Nanobody design against a Bacteroidota PIN domain-containing protein

The target is a PIN domain-containing protein from Bacteroidota, possibly just one domain of it.

Target sequence: MGSRYLLDSNTVIDYVGELLPEPVAMTLDSMFNEELNISIVVYIEVLGFNGRIESMKRLQAFLDMGSIYYVNRIVALQTIAIRKKHKIKLPDAIIAATAMVHNFTLLTRNTSDFKKIEGLLIANPHEL

Starting nanobody: EVQLVESGGGLVQAGGSLRLSCVASGITFGDPTMAWYRQPPGNERDWVATINDDFSAVADSVKGRFTVSRDNAKNTLYLQMNSLEPEDTATYYCWDRKNKIWGQGTLVTVSS

Here is the predicted structure of the unmutated complex.
């Protein structure tokens, strides 16, 4: 497999919520069936939302298929370094740090929030 | 036979607002997903926003300025565009994912 991806919260919602174009969604279906990487922050953010019960069940089933990456000391130190250099919300900094520490490409449509972080690889799921 | 007709485009000064409408005629079954795209002069169509019954998403370039919504009783998709910038100048199209059809487009021109 070429790039290994870590998903942000919006990407999870866009994919599970069927907001992506069909060709892109089909490409992601095969990629996520092989490897799905989720930050614990994304898990919390997505499932902490009060949505329709059927939609929330689909989101939980998807997230539970993934490898969940927690905030250990190495991720925490990388998060601190990012926040000292950039004005970025704490959850986004943790997600970026997780991608950098584990050598993932961050899959996000919010590229302006992340593009300033040196060494972070980004791909937009709406543009794949 | 489904047709999409966009309206609400026009000339507006930077910082202004417009609300675009897309009215669907005919009977649409199944997937409620609809989207807005825009084509700046001389460029390819760019994704702007998508909405269905559960969720919505907007492109990063319009985040915080544009809001997508729909009125299912009127079969109408809306795009509320605030804080318009000259870079928003484009023909705006609605897209129906189920039927794979485009509207004819409505031109938005944002002047400095």
């Amino acid at each position: 497999m070429g790039s290994r991806y870590l998903l942000d919260s919006n990407t999870v919602i866009d994919y599970v919520g069927e907001l992506l174009p069909e060709p892109v969604a089909m490409t992601l279906d095969s990629m996520f069936n092989e490897e799905l990487n989720i930050s614990i922050v994304v898990y919390i953010e997505v499932l902490g939302f009060n949505g329709r019960i059927e939609s929330m069940k689909r989101l939980q089933a998807f997230l539970d298929m993934g490898s969940i990456y927690y905030v250990n000391r190495i991720v925490a130190l990388q998060t601190i370094a990012i926040r000292k250099k950039h004005k970025i919300k704490l959850p986004d900094a943790i997600i970026a740090a997780t991608a950098m520490v584990h050598n993932f490409t961050l899959l996000t449509r919010n590229t302006s929030d992340f593009k300033k972080i040196e060494g972070l690889l980004i791909a937009n799921p709406h543009e794949l | 036979e489904v047709q999409l007709v966009e309206s609400g485009g026009g000339l507006v000064q930077a910082g202004g607002s417009l609300r675009l409408s897309c009215v669907a005629s005919g009977i649409t079954f199944g997937d409620p997903t609809m989207a807005w795209y825009r084509q700046p002069p001389g460029n390819e169509r760019d994704w702007v926003a998508t909405i269905n019954d559960d969720f919505s998403a907007v492109a990063d370039s319009v985040k915080g300025r544009f809001t997508v919504s729909r009125d299912n009783a009127k079969n109408t998709l809306y795009l509320q565009m605030n804080s318009l910038e000259p870079e928003d100048t484009a023909t705006y199209y609605c897209w129906d994912r189920k039927n794979k059809i485009w509207g004819q487009g409505t031109l938005v021109t944002v002047s400095s």

All structures and outcomes here are computed predictions, so experiments might show something different.

Trial 1 makes the swaps D53I+S56N+V58I+R97W in the starting nanobody, which is the first working design. In CDR2, D53 grazes target R52, S56 grazes target L19 and R109, and the V58 backbone hydrogen-bonds to target R109. In CDR3, R97 holds target E18 by a salt bridge and a hydrogen bond to its backbone. Binding-wise, the variant is predicted to be about unchanged, and it is not kept. The CDR2 positions keep their contacts, while W97 lies against target L19, L20 and P21. The new packing may offset the lost polar bonds.

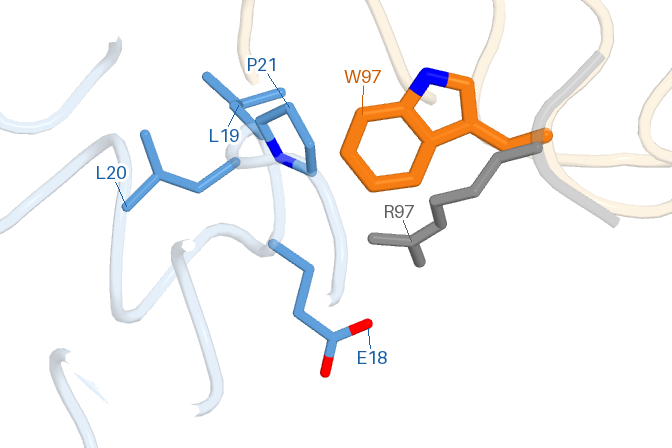
R97W with target E18, L19, L20 and P21, showing the old side chain in gray, the new one in orange and target residues in blue. Here and below, any dashes link polar atoms that lie close in one sampled model; the discussion ignores those that don't recur across predictions.

Trial 2 is D54P+F55Y in CDR2. Binder D54 forms a salt bridge with target R52 and a hydrogen bond with target S55, and binder F55 rests against target I13, G17, L19 and S55. Taken as a pair, the swaps appear to strongly disfavor binding in the prediction, and both are dropped. The variant cannot be placed reliably on the target. Proline removes a charge and restricts the loop, while tyrosine brings a hydroxyl to a largely nonpolar patch, so either could be responsible.

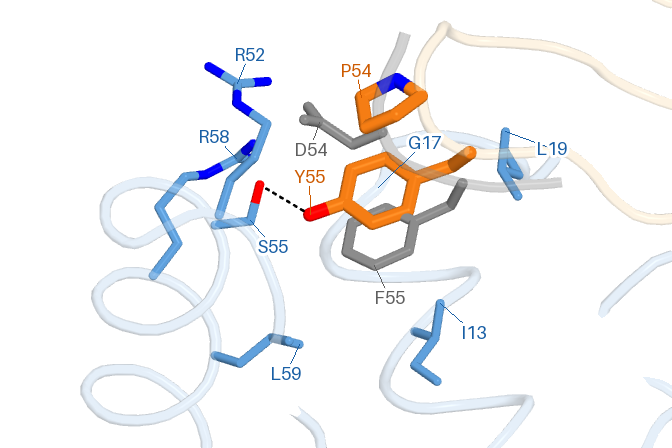
D54P+F55Y with target I13, G17, L19, R52 and S55.

Trial 3 is T33I+D54E. T33 in CDR1 only brushes target E18, and D54 has its bonds to target R52 and S55. With these swaps, predicted affinity increases, and the variant becomes the working design. I33 packs against target E18. E54 lies along target R52 and hydrogen-bonds to its backbone and to target S55, though neighboring binder F55 loses some packing. Both new side chains are larger and may reach the target more easily, but their contributions cannot be separated.

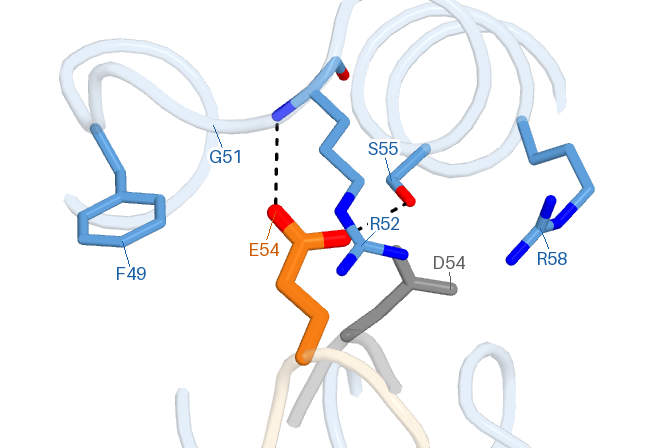
D54E with target F49, G51, R52, S55 and R58.

Trial 4 is F55M, replacing a ring that now sits against target I13 and F49. The modelled interface is far worse than that of the working design, so F55 stays. No dependable binding geometry emerges. Methionine is also hydrophobic, which suggests that this patch needs the flat, rigid shape of the ring as well as its nonpolar character.

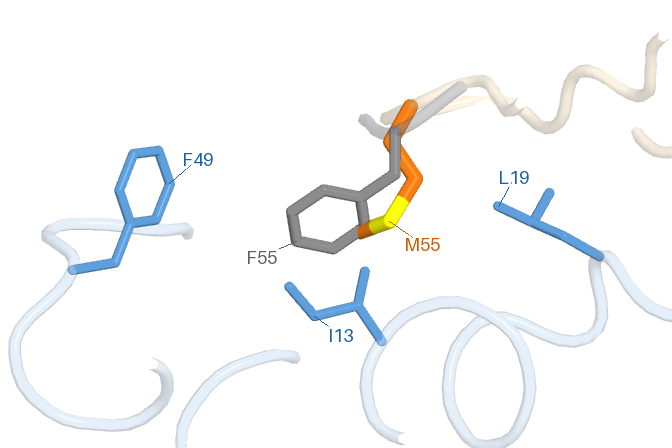
F55M with target I13, L19 and F49.

Trial 5 is N52H+A57S+V58I+K98R. In CDR2, N52 hydrogen-bonds to the backbone of target G17 and touches target L19, A57 rests on target R109, and V58 grazes that same arginine. K98 in CDR3 has no stable contact. The predicted outcome is a gain in binding, and all four swaps enter the working design. H52 keeps the bond to target G17, S57 touches target L19, and both S57 and the I58 backbone hydrogen-bond to target R109. R98 forms a salt bridge with target E18. The added polar bonds plausibly explain the gain, although no single swap is isolated.

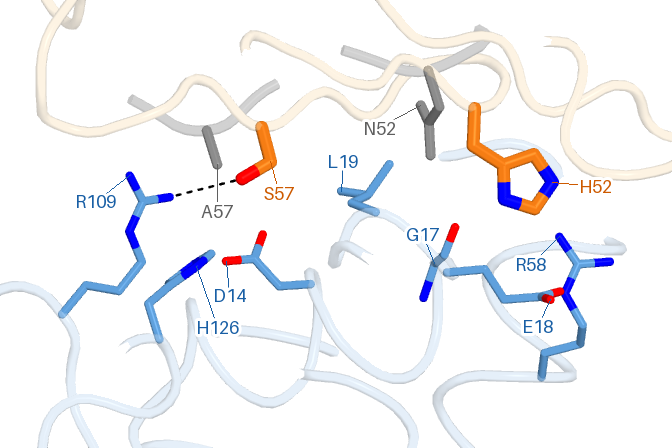
N52H+A57S with target D14, G17, E18, L19 and R109.

Trial 6 is D53P. In the working design, D53 lies against target R52 and forms a salt bridge with it. The variant's predicted binding is severely impaired, and D53 is retained. The model finds no convincing placement for the nanobody. Proline cannot pair with the arginine, and its constrained backbone may also distort the loop that carries binder E54 and F55.

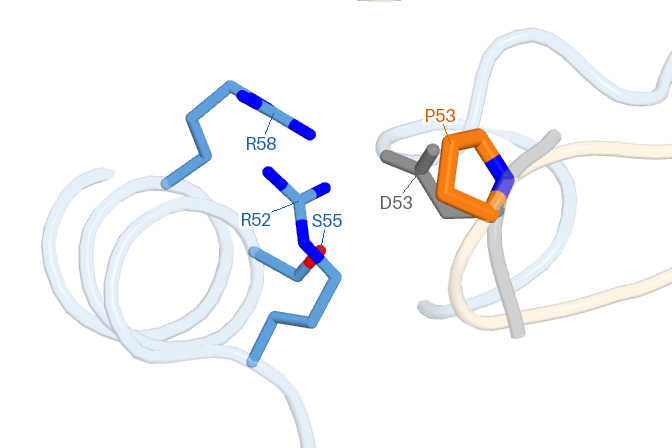
D53P laid onto the earlier design's pose, with target R52, S55 and R58.

Trial 7 is T50N. T50 in CDR2 packs against target L19 and hydrogen-bonds to its backbone. Taken on its own, the swap appears to weigh heavily against modelled binding, and it is discarded. N50 makes the same kinds of contact, so the local bonds do not explain the drop. Elsewhere, binder I33 loses target E18 and framework W47 loses target P21 and H126, while binder H52 and E54 gain contacts. The compact, branched threonine may help set how the whole surface sits on the target.

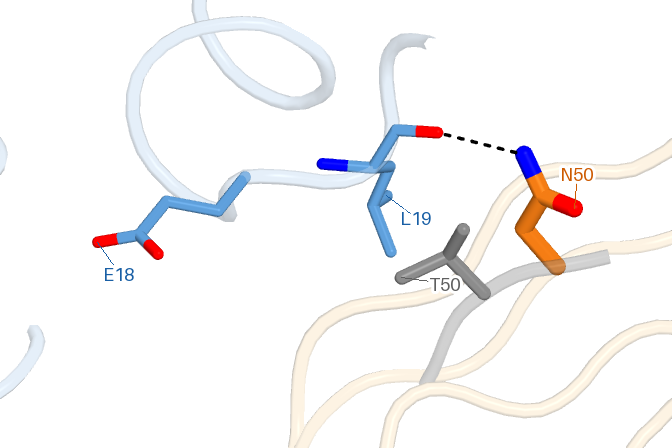
T50N with target E18 and L19.

Trial 8 is D53E+S56T. Binder D53 pairs with target R52, and S56 lightly touches target D14 and L19. With this pair, affinity is expected to decrease, so the working design stands. E53 still touches target R52, but moves its salt bridge to target R58 and hydrogen-bonds to target S55. T56 only skims target L19 and R109. Among other shifts, framework D60 loses a salt bridge to target R109, which may contribute to the loss.

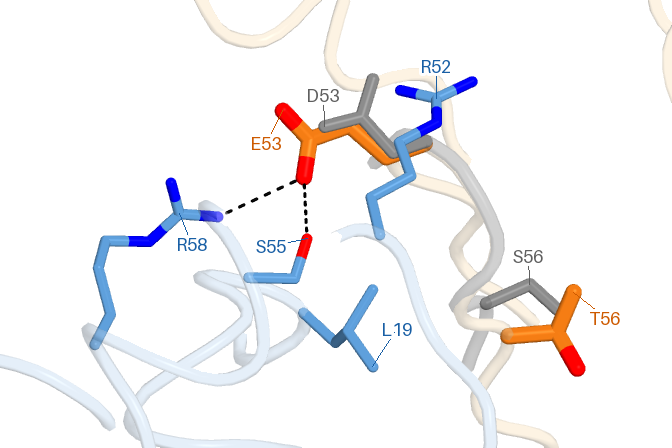
D53E+S56T with target L19, R52, S55 and R58.

Trial 9 is D53E alone, again replacing the partner of target R52. The computed interface is about equal to that of the working design, and the swap is not adopted. E53 bonds to target S55 and R58, apparently trading one arginine for another at little cost. This points to S56T, alone or in combination with D53E, as the source of the loss in trial 8.

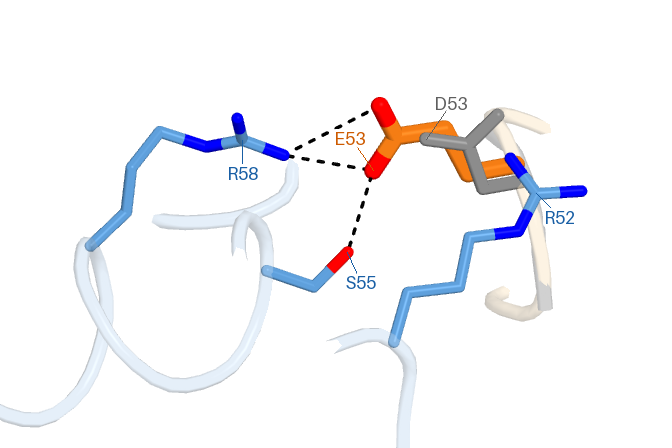
D53E with target R52, S55 and R58.

Trial 10 is I33F, at the CDR1 position that leans on target E18. The outcome is a large predicted loss of binding, and I33 stays. The complex is too uncertain for new contacts to be read. Since threonine and isoleucine are both accommodated here, a phenyl ring is probably too bulky.

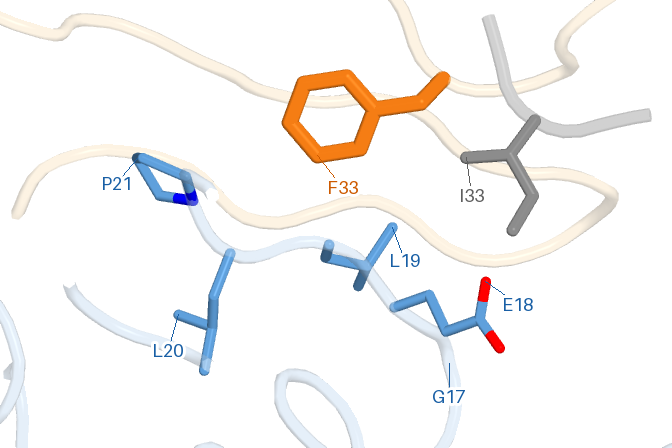
I33F with target G17, E18, L19, L20 and P21.

Trial 11 is I51W+H52S+S56I+S57L, all in CDR2. I51 grazes target L19, S56 grazes target D14 and L19, H52 bonds to the backbone of target G17, and S57 touches target L19 and bonds to target R109. In binding terms, the variant is predicted to be greatly impaired, and none of the swaps is kept. It has no reliable docked position. Three larger hydrophobic side chains may crowd the area around target L19, and leucine cannot replace the serine's hydrogen bond.

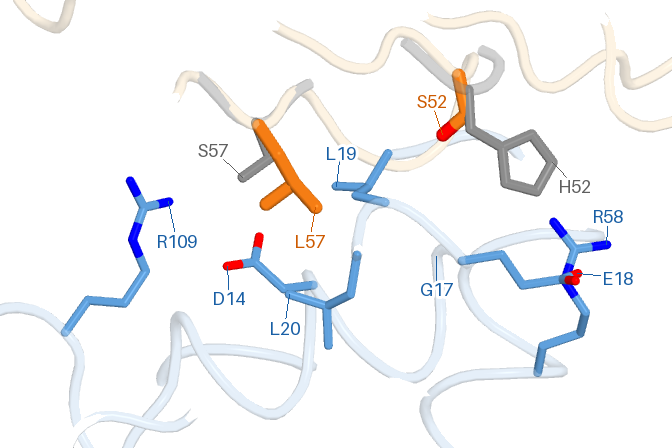
H52S+S57L laid onto the earlier design's pose, with target D14, G17, E18, L19 and R109.

Trial 12 is G30S, at a CDR1 position with no lasting target contact. By itself, the swap appears neutral for predicted binding, and G30 remains. S30 makes no stable contact either, so the small added side chain probably lies clear of the interface.

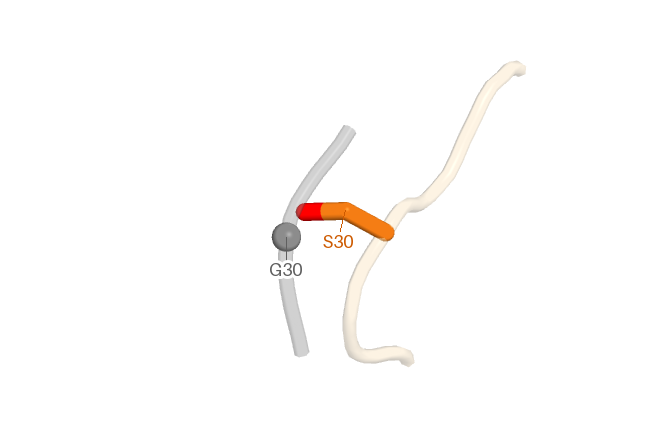
G30S, with no target residue close enough to be drawn.

Trial 13 is D53S+A59N+R97Y+R98K. Binder D53 pairs with target R52, and A59 brushes target R109. In CDR3, R97 hydrogen-bonds to the backbone of target E18 and L20, and R98 forms a salt bridge with target E18. With these swaps, predicted affinity falls sharply, and the set is dropped. No trustworthy complex results. Disturbing the polar bonds at target R52 and E18 together is a plausible cause, but the blame cannot be assigned to one swap.

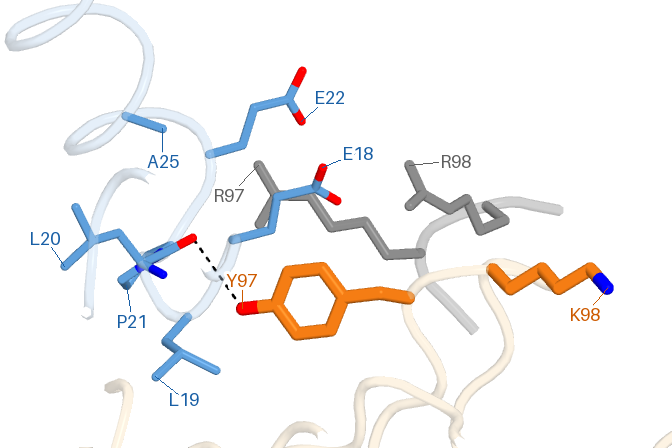
R97Y+R98K with target E18, L19, L20, P21, E22 and A25.

Trial 14 is F29D, at a CDR1 position that does not consistently touch the target. The modelled interface is better than that of the working design, and the swap is carried forward. D29 has no stable contact either, and the only addition is binder E54 packing against target G51. The contacts do not really explain the gain, though an indirect effect on loop shape or charge is possible.

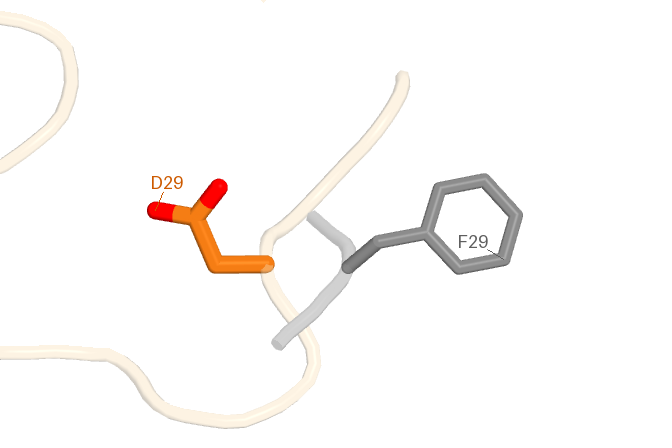
F29D, with the old binder laid onto the new pose and no target residue close enough to be drawn.

Trial 15 is E54Y+F55R. Binder E54 lies against target G51 and R52, with hydrogen bonds to the latter's backbone and to target S55. Binder F55 now nestles among target I13, L19, F49 and S55. The computed outcome is a major loss of binding, so both residues stay. The variant's position on the target is unresolved. Arginine would put a charge into a hydrophobic patch and tyrosine would remove an acid beside target R52, and both are likely to be costly.

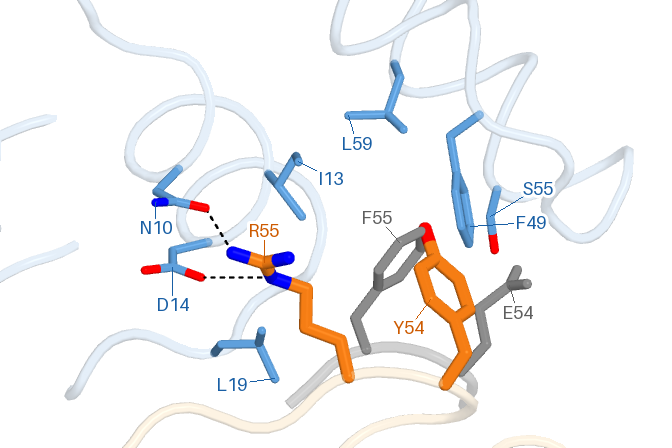
E54Y+F55R with target I13, D14, L19, F49, S55 and L59.

Trial 16 is H52N, restoring the starting residue where histidine hydrogen-bonds to the backbone of target G17. Binding is predicted to be essentially unchanged, and H52 stays. N52 makes the same bond and also touches target L19. Either side chain seems adequate, which suggests that the gain in trial 5 owes more to the other three swaps.

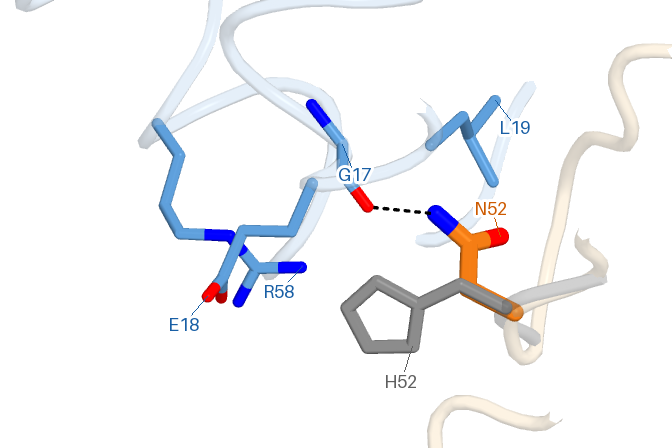
H52N with target G17, E18, L19 and R58.

The best design overall comes from trial 14 and carries F29D+T33I+N52H+D54E+A57S+V58I+K98R. It is predicted to bind far better than the starting nanobody, and its interface is modelled with confidence.

Final nanobody: EVQLVESGGGLVQAGGSLRLSCVASGITDGDPIMAWYRQPPGNERDWVATIHDEFSSIADSVKGRFTVSRDNAKNTLYLQMNSLEPEDTATYYCWDRRNKIWGQGTLVTVSS

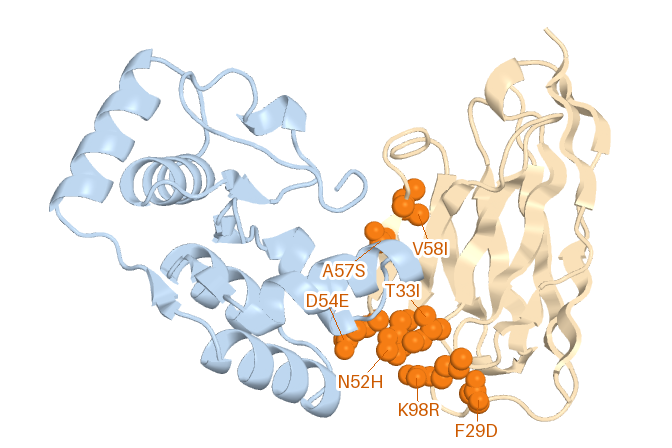
The whole final complex, with the target in pale blue, the binder in pale orange and the side chains that differ from the start as orange spheres.

The predictions favor a binder that grips the target stretch from G17 to E22, with CDR2 supplying most of the interface. Binder position 50 suits threonine against target L19, position 52 takes a hydrogen-bond donor such as histidine or asparagine for the backbone of target G17, and position 33 suits a medium-sized branched side chain beside target E18. Position 55 favors phenylalanine against target I13, L19 and F49, and every variant that replaces it fares far worse. Framework W47 adds packing against target P21 and H126.

Around this core, the predictions favor complementary charges and hydrogen bonds. Acidic residues at binder 53 and 54 face target R52 and S55, while binder R97, R98 and K100 face target E18 and E22. Binder S57, D60 and the backbone at 58 hold target R109. Away from the contacts, aspartate is preferred to phenylalanine at binder 29. The clearest things to avoid in the binder are proline at 53, phenylalanine at 33, asparagine at 50 and loss of the phenyl ring at 55. Combined swaps also argue, less directly, against proline or tyrosine at 54, added bulk at 51, 56 and 57, and replacing both CDR3 arginines at once.